# Reshaping a minibinder against an ArsR-family regulator

We begin with an 86-residue helical minibinder, modelled lying across the helices of its target with its N-terminal end against the target's strands. That target is an ArsR-family transcriptional regulator from the Rhizobium/Agrobacterium group.

Here is the target: MRSAAENAVYFQQCGQLLNILSNAKRLQVVLTLANGEQSVTHLAHEVNMSQSALSQHLAKMREAGVVRTRRQGLVVYYRLVMPEFIGLLKEVVLYLEANSKKA

And here is the starting binder: SEEAELADLSPEAYYVESAIRFLEKFLNGEDVSEEEFAEYLEDIENDEFGPELQRALAEALAVGGGRGDPRAVARYLLAYFRRKRQ

Backbone model:
Amino acid sequence: MRSAAENAVYFQQCGQLLNILSNAKRLQVVLTLANGEQSVTHLAHEVNMSQSALSQHLAKMREAGVVRTRRQGLVVYYRLVMPEFIGLLKEVVLYLEANSKKA
Amino acid sequence: SEEAELADLSPEAYYVESAIRFLEKFLNGEDVSEEEFAEYLEDIENDEFGPELQRALAEALAVGGGRGDPRAVARYLLAYFRRKRQ
Repeated sequence: MRSAAENAVYFQQCGQLLNILSNAKRLQVVLTLANGEQSVTHLAHEVNMSQSALSQHLAKMREAGVVRTRRQGLVVYYRLVMPEFIGLLKEVVLYLEANSKKA
Repeated sequence: SEEAELADLSPEAYYVESAIRFLEKFLNGEDVSEEEFAEYLEDIENDEFGPELQRALAEALAVGGGRGDPRAVARYLLAYFRRKRQ
């Protein structure tokens, strides 16, 4: 069982990870990476942003441990560290659809 | 490529270097639009990059008279990140 101090650290870490999901562009990046690793150029095209702007989001996602890189020659690929995020996002969509029908 | 030059950096170093390149490109009129810069500032204000940068932005906005001079804000933030690179 975790101590009160250890629980506080976990809540901070959880909040940081959830911040990744709070931005529409980062959500698009996660959904694009659900199909497998992608180059920065492909990601930028898919989410309709400049590579420089995308790098700011990737920096945040790397720092939070959501993505990691793999280098192949001059190309850098990004992938999800924990693809279980996709399952979380799918549950959010299902919830929204269910509540939409209640309205 | 630019991404290949940065990819081996630690997450913290990558964050600082990519921010510098983003700000430089905005100031040079290259690749980064005013809309993308405005989105970056919103992310900072929403505490997405931590309270230290959030405070730095508040100072930059005070110096620049709000968001009416986005280039002044960008120059302030660029100086901030260059100091963190040390």

The binder's first helix meets target V40, V76 and Y78. Its second runs along target S52 to R62, while its third helix and the following loop reach target S50, N23 and K60.

Every structure here is predicted, and every verdict on binding is inferred from those predictions, with nothing measured. Each mutant is made from the best design so far, which we call the parent. Replacements are always in the binder, and the residues they touch belong to the target.

## Y14→W/F22→L/E36→T/Y40→H

Y14 rests on A59 and R62 and hydrogen-bonds to Y78, while F22 covers S52, A53 and Q56. E36 bonds to S50, and Y40 leans on Q56. In this variant, the predicted bond with the target is far weaker than in the parent. No reliable placement emerges, so we cannot single out a culprit.

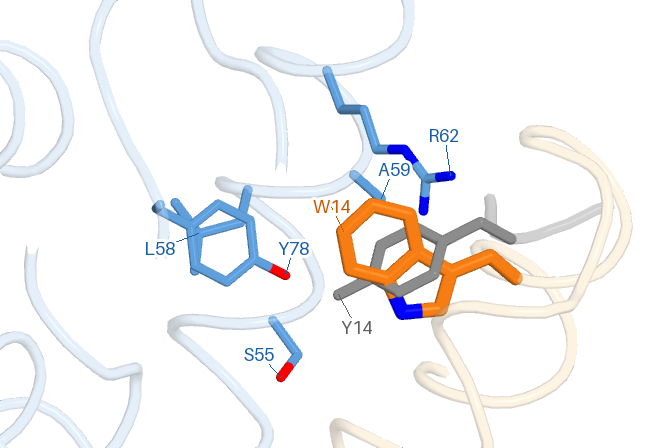
Y14→W, with the old side chain gray, the new one orange, and target residues including A59, R62 and Y78 blue. Dashes in these pictures mark polar contacts in a single prediction; the description keeps to bonds found in a majority of the models.

## Y15→K

Y15, on the second helix, lies against A59. Note on Y15→K: predicted binding stays about where it was. The lysine keeps A59 and adds a salt bridge to E63, but this brings no clear advantage here, and we keep the parent.

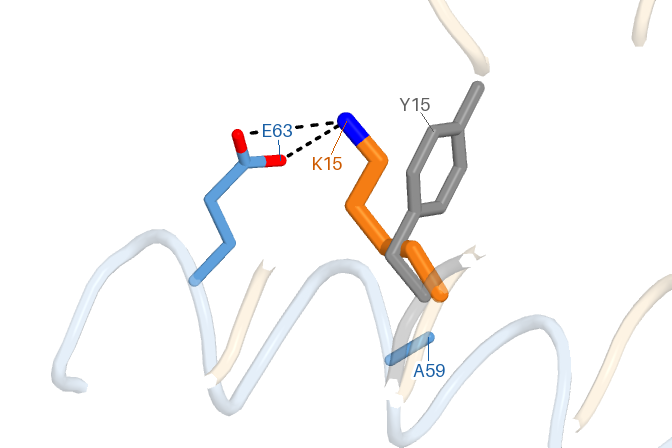
Y15→K beside target A59 and E63.

## N28→A/Y40→F

N28, on the second helix, has no lasting contact with the target, and Y40, on the third, touches Q56. Computed for this pair: much tighter binding. The mutant becomes the parent.

F40 still touches Q56, and A28 stays off the interface. Elsewhere, binder P11 gains contact with target E63, and binder Y14 packs against target Y78. Alanine may steady the helix, or losing the hydroxyl may make the ring easier to bury, but we cannot separate the two.

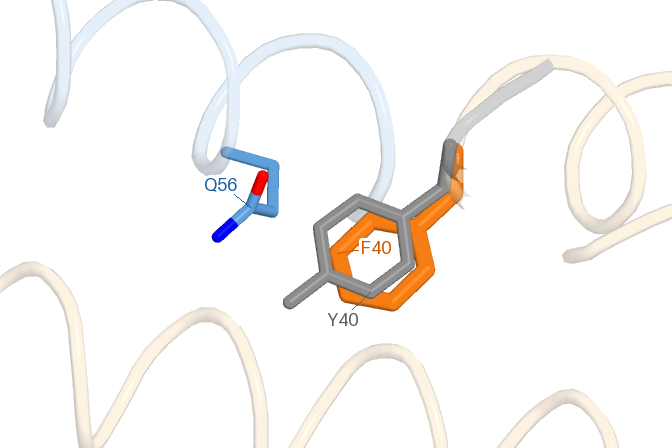
Y40→F beside target Q56.

## E36→S

E36 reaches from the third helix to hydrogen-bond with the backbone and side chain of S50, and it rests on A53. As a result of E36→S, predicted affinity drops sharply. Serine only grazes A53, and the bonds to S50 are gone. It is probably too short to span the gap.

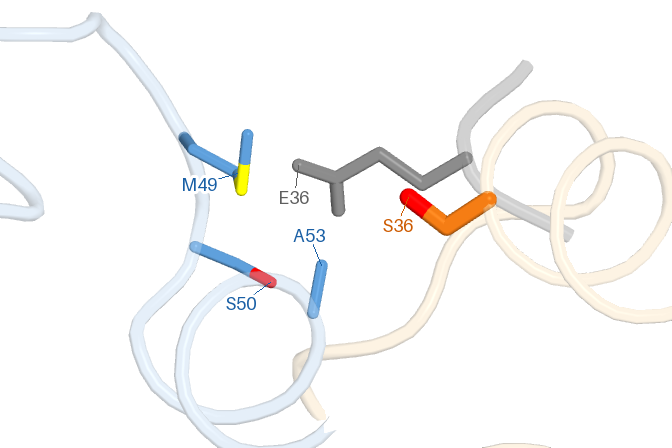
E36→S with target M49, S50 and A53.

## A7→W/V32→L

A7, on the first helix, sits against V76 while its backbone bonds to R62. V32, in a loop, brushes S50 and S52. The prediction makes this pair a likely setback.

W7 lies on R71 in place of alanine's contacts, and binder D8 loses its salt bridge to that arginine. L32 settles on S52 and A53. The tryptophan may be too bulky for its site, though the leucine could share the blame.

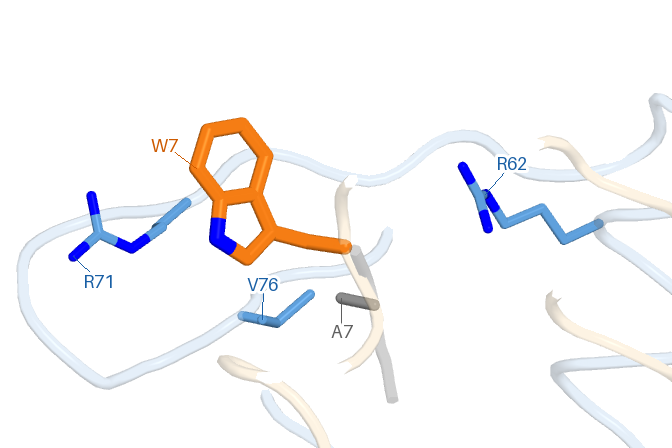
A7→W with target R62, R71 and V76.

## V32→L/N46→D

Both residues are at the fringe, V32 skimming S50 and S52, and N46 skimming N19. In this variant, the modelled bond with the target is weaker than in the parent.

L32 presses on S52 and D46 remains marginal, while binder D43 loses its hydrogen bond to target N23. Leucine is common to this mutant and the previous one, which suggests that bulk here shifts the third helix, but we have not seen it alone.

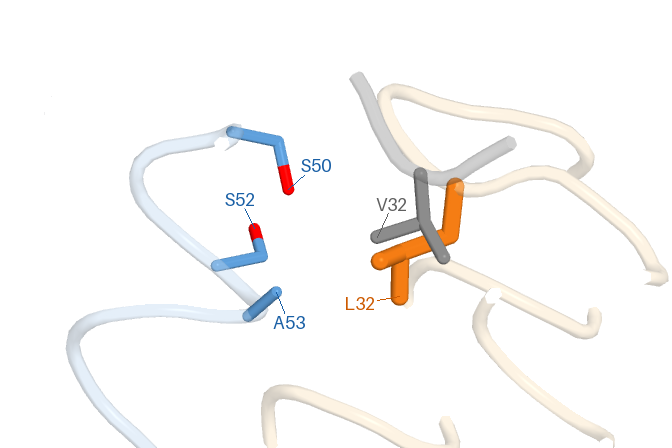
V32→L with target S50, S52 and A53.

## S1→Q/Y14→F/S18→T/P51→E

S1 bonds to the backbone of L74, and Y14 bonds to Y78 while touching A59 and R62. S18 lightly meets S55, Q56 and A59, and P51 is off the interface. Note on these replacements: computed binding is roughly unchanged, so the parent stays.

Q1 loses the L74 bond, and F14 loses Y78 but keeps A59 and R62. T18 fits against S55 and A59, and E51 finds no partner. Either the lost bonds matter little, or gains offset them.

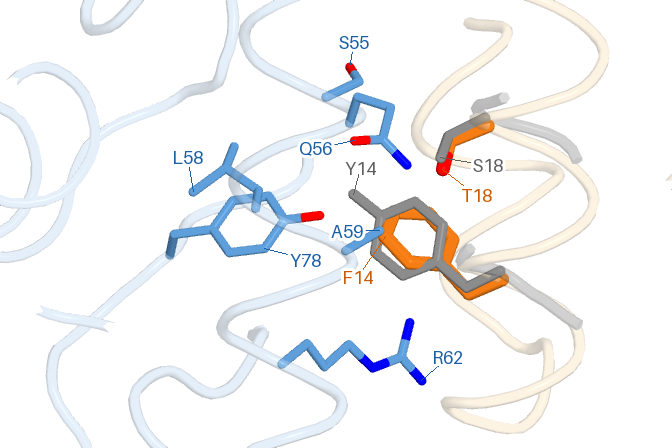
Y14→F/S18→T with target residues including S55, A59, R62 and Y78.

## D8→E/S18→K/D31→E/V32→A

D8 forms a salt bridge with R71, and D31 hydrogen-bonds to S52. S18 and V32 make only glancing contact, around S55 and S52 respectively. Computed for this set: far weaker binding. The binder has no dependable pose. A long lysine at position 18 may crowd the target helix, although any of the four could contribute.

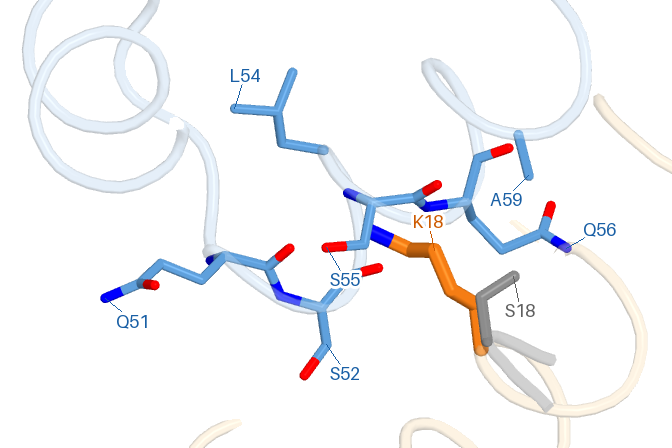
S18→K laid onto the parent's pose, near target S52, S55, Q56 and A59.

## E3→V

E3, on the first helix, lies on V40 and V76 and hydrogen-bonds to S55 and Y78. As a result of E3→V, expected affinity decreases. Valine keeps the nonpolar contacts but cannot make those bonds. Glutamate seems to do two jobs here, packing with its stem and bonding with its tip.

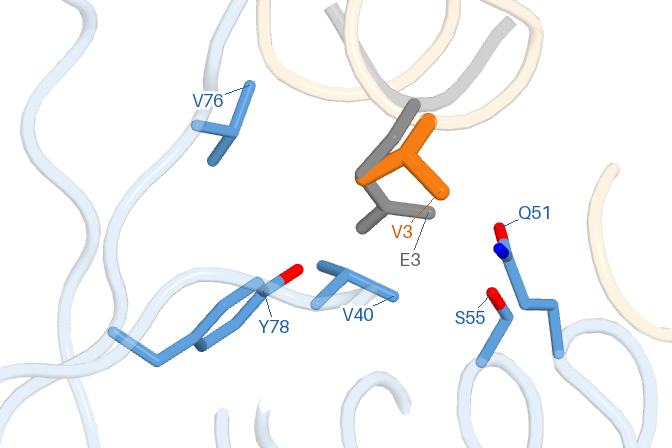
E3→V with target V40, S55, V76 and Y78.

## F49→D

In the current parent, F49 extends from the loop after the third helix to cover Q12, G15, Q16 and N19. By prediction, F49→D is likely a major setback.

Of those contacts, aspartate keeps only Q16, and binder D43 and D47 lose their hydrogen bonds to target N23 and N19. A glycine leaves a shallow hollow in a helix surface, which probably suits a flat ring much better than a small charged group.

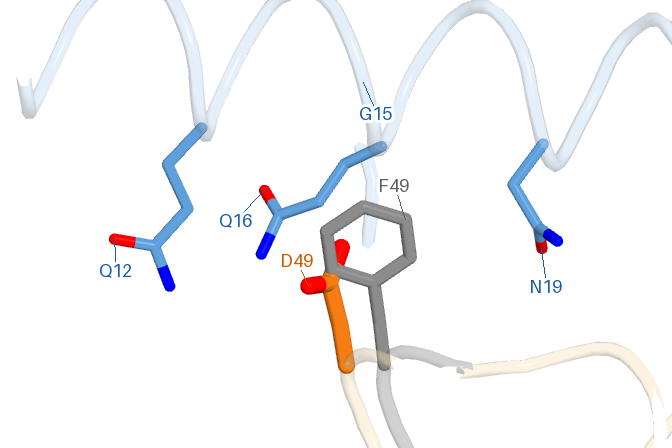
F49→D with target Q12, G15, Q16 and N19.

## A4→D/S18→L

A4 sits loosely by R71, L74 and V76, as S18 does by S55, Q56 and A59. In this variant, the bond with the target is predicted to be much weaker than in the parent.

Yet D4 gains hydrogen bonds to R71 and V76, and L18 contacts S55 and A59. Meanwhile, binder S1 loses its bond to target L74, and binder D43 its salt bridge to target K60. Larger side chains may win local contacts at the expense of the overall fit.

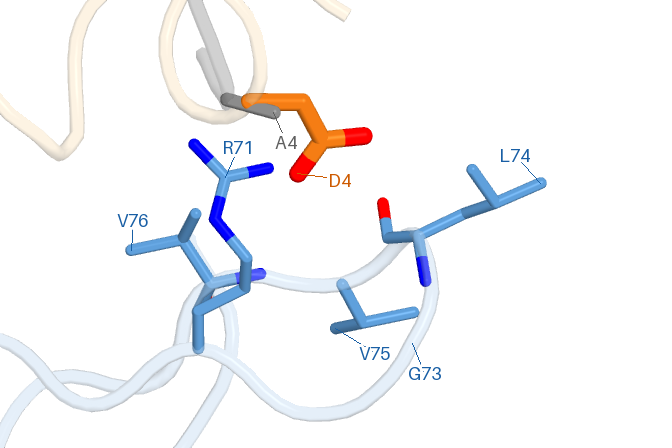
A4→D with target R71, L74, V75 and V76.

## A7→E/D8→G

A7 touches V76 and bonds through its backbone to R62, and D8 pairs with R71. Note on A7→E/D8→G: modelled binding more or less stays put, and we keep the parent.

E7 preserves alanine's contacts and adds a hydrogen bond to T69, while G8 gives up the salt bridge. That bridge may be dispensable, or the new bond may compensate.

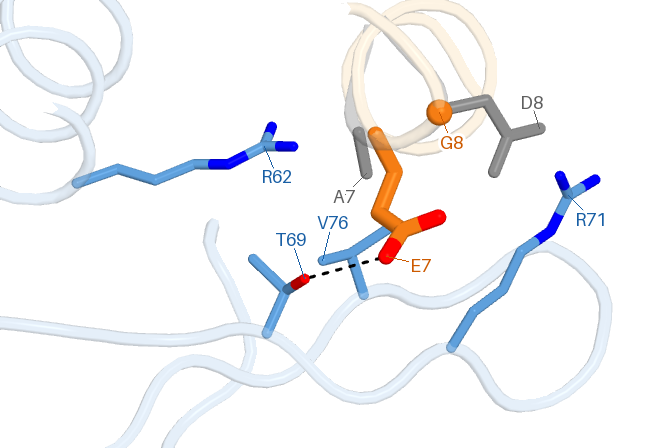
A7→E/D8→G with target R62, T69, R71 and V76.

## Y15→K, alongside A28 and F40

In this parent, Y15 rests on Q56, A59 and K60. Computed for Y15→K: tighter binding to the target. We carry it forward.

K15 touches A59 and E63 and forms a salt bridge with the latter, a plausible source of the gain. The same bridge formed in the starting design without clear benefit, so the background appears to matter, though the contacts do not show why.

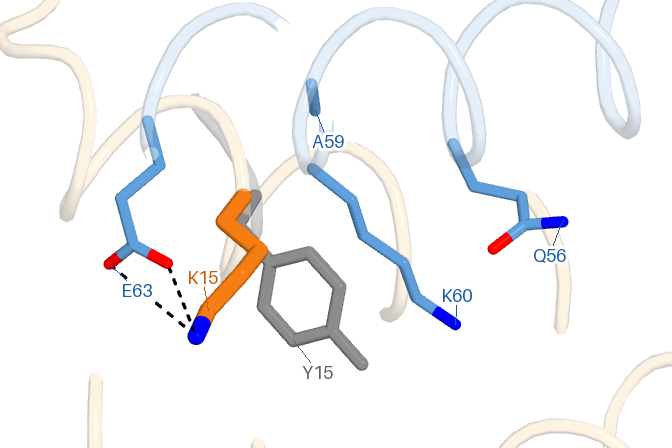
Y15→K with target Q56, A59, K60 and E63.

## E3→I/D43→Q

E3 bonds to S55 and Y78. D43, on the third helix, bonds to N23 and forms salt bridges with R26 and K60. As a result of these replacements, predicted affinity falls steeply.

There is no trustworthy pose to inspect. Isoleucine, like valine, lacks a polar tip, and glutamine lacks aspartate's charge, so both anchors may suffer together.

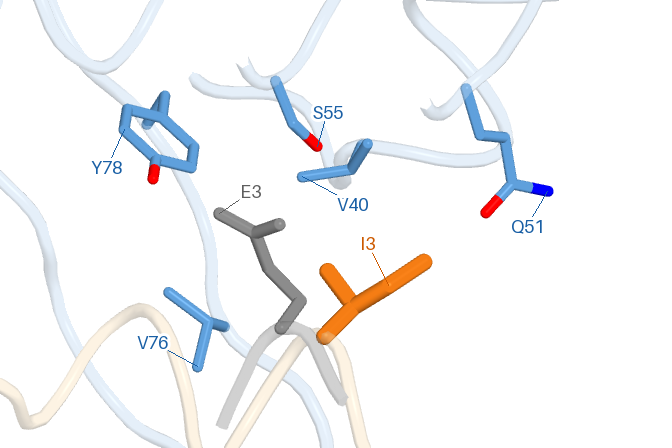
E3→I with target V40, S55, V76 and Y78.

## E12→F

E12, early in the second helix, only just reaches E63. In the model, E12→F is likely a wash. Phenylalanine makes equally faint contact, suggesting that this position is too peripheral to matter much. The parent stays.

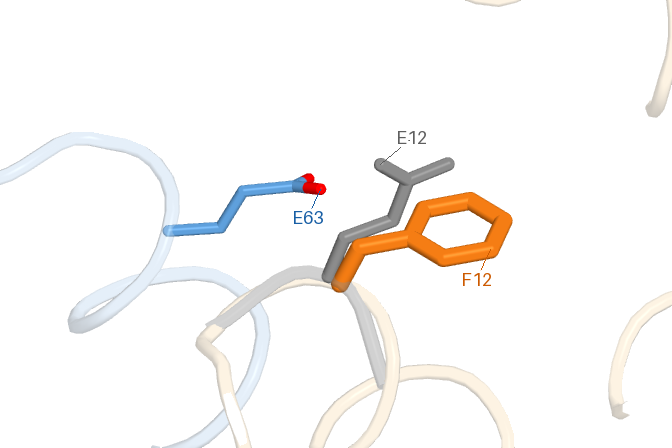
E12→F beside target E63.

## S18→L

S18 faces S55, Q56 and A59 with little direct contact. In the S18→L variant, the computed bond with the target is far weaker than in the parent.

Leucine meets S55 and its backbone bonds to Q56, but binder A7 and Y14 lose their packing against target V76 and Y78. Here the replacement stands alone, so it owns the result. It probably wedges the two helices apart.

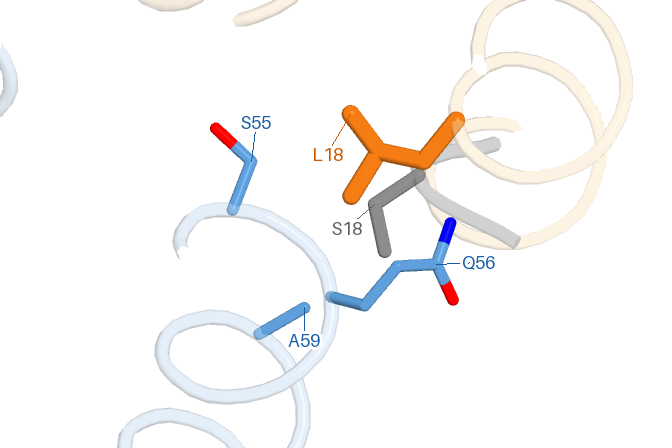
S18→L with target S55, Q56 and A59.

## L9→I/K15→R/K25→L/F40→A

The backbone of L9 bonds to R62, K15 pairs with E63, K25 grazes S52, and F40 lies on Q56. Note on this set: predicted binding goes far down. The model cannot place the binder with confidence, so the contacts offer no explanation.

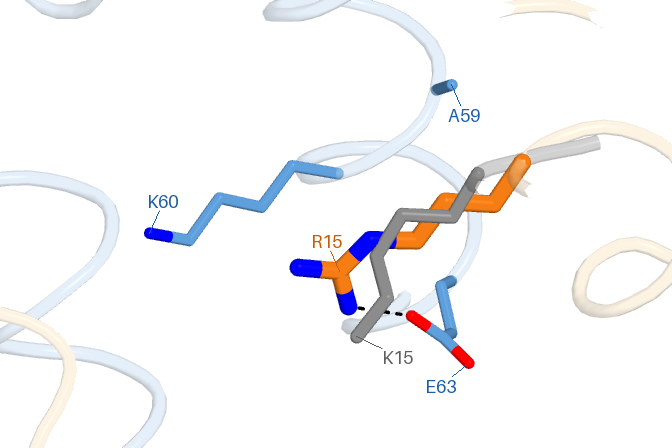
K15→R with target A59, K60 and E63.

## F40→N/E48→P/G50→D/G65→R

F40 rests on Q56. Among the loop residues, E48 brushes N19, while G50 and G65 have no stable partners on the target. Computed for these replacements: tighter binding. This mutant becomes the parent.

N40 only skims Q56, P48 skims N19, and D50 and R65 stay off the interface. New hydrogen bonds appear elsewhere, from binder A4, Y14 and S18 to target R71, S55 and Q56 respectively. Adding proline and removing glycines may stiffen the loops, but no single replacement can take the credit.

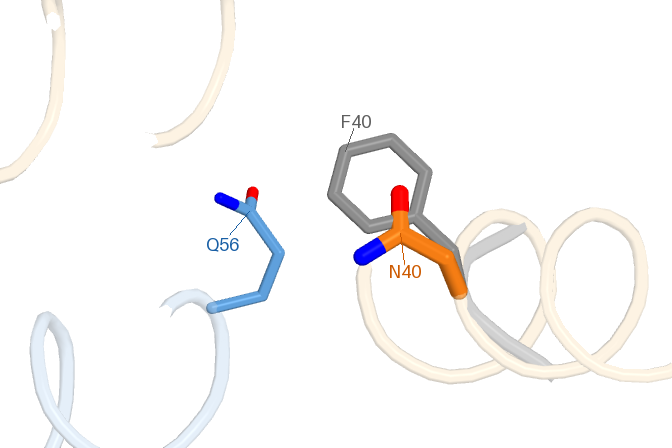
F40→N beside target Q56.

## What this target wants from a binder

That last mutant is the best design overall. It carries Y15→K/N28→A/Y40→N/E48→P/G50→D/G65→R, and it is predicted to bind far better than the start, with a confidently modelled interface.

Here is its sequence: SEEAELADLSPEAYKVESAIRFLEKFLAGEDVSEEEFAENLEDIENDPFDPELQRALAEALAVGRGRGDPRAVARYLLAYFRRKRQ

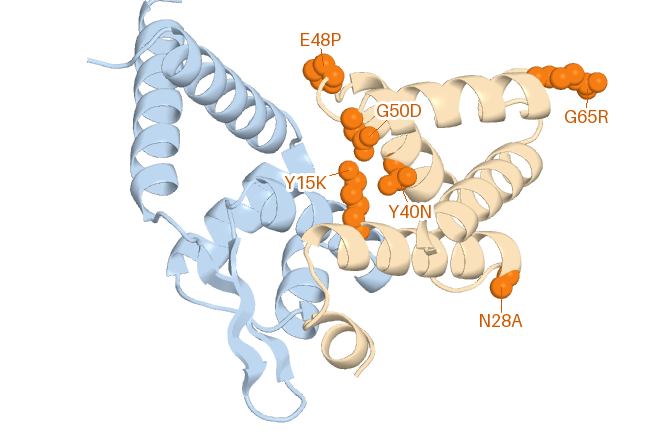
The final complex, with the target pale blue, the binder pale orange, and side chains that differ from the start as orange spheres.

The predictions favor acidic side chains at three binder positions. E3 packs by target V40 and V76 and bonds to Y78, E36 has the length to reach target S50, and D43 sits between target R26 and K60. Single replacements support the first two, while the case for D43 rests mainly on its contacts.

They also favor an aromatic ring at binder position 49, over target G15, and, in a suitable background, a lysine at 15 facing target E63. A ring at 14 covers target A59 and R62, whereas position 40 can do without one.

Binder position 18 appears to need a small side chain, serine or perhaps threonine. The predictions argue against leucine there, against shortening E36, against making E3 nonpolar, and against trading F49 for aspartate. More tentatively, they discourage large hydrophobic residues at 7 and 32, where added contacts come with losses elsewhere in the interface.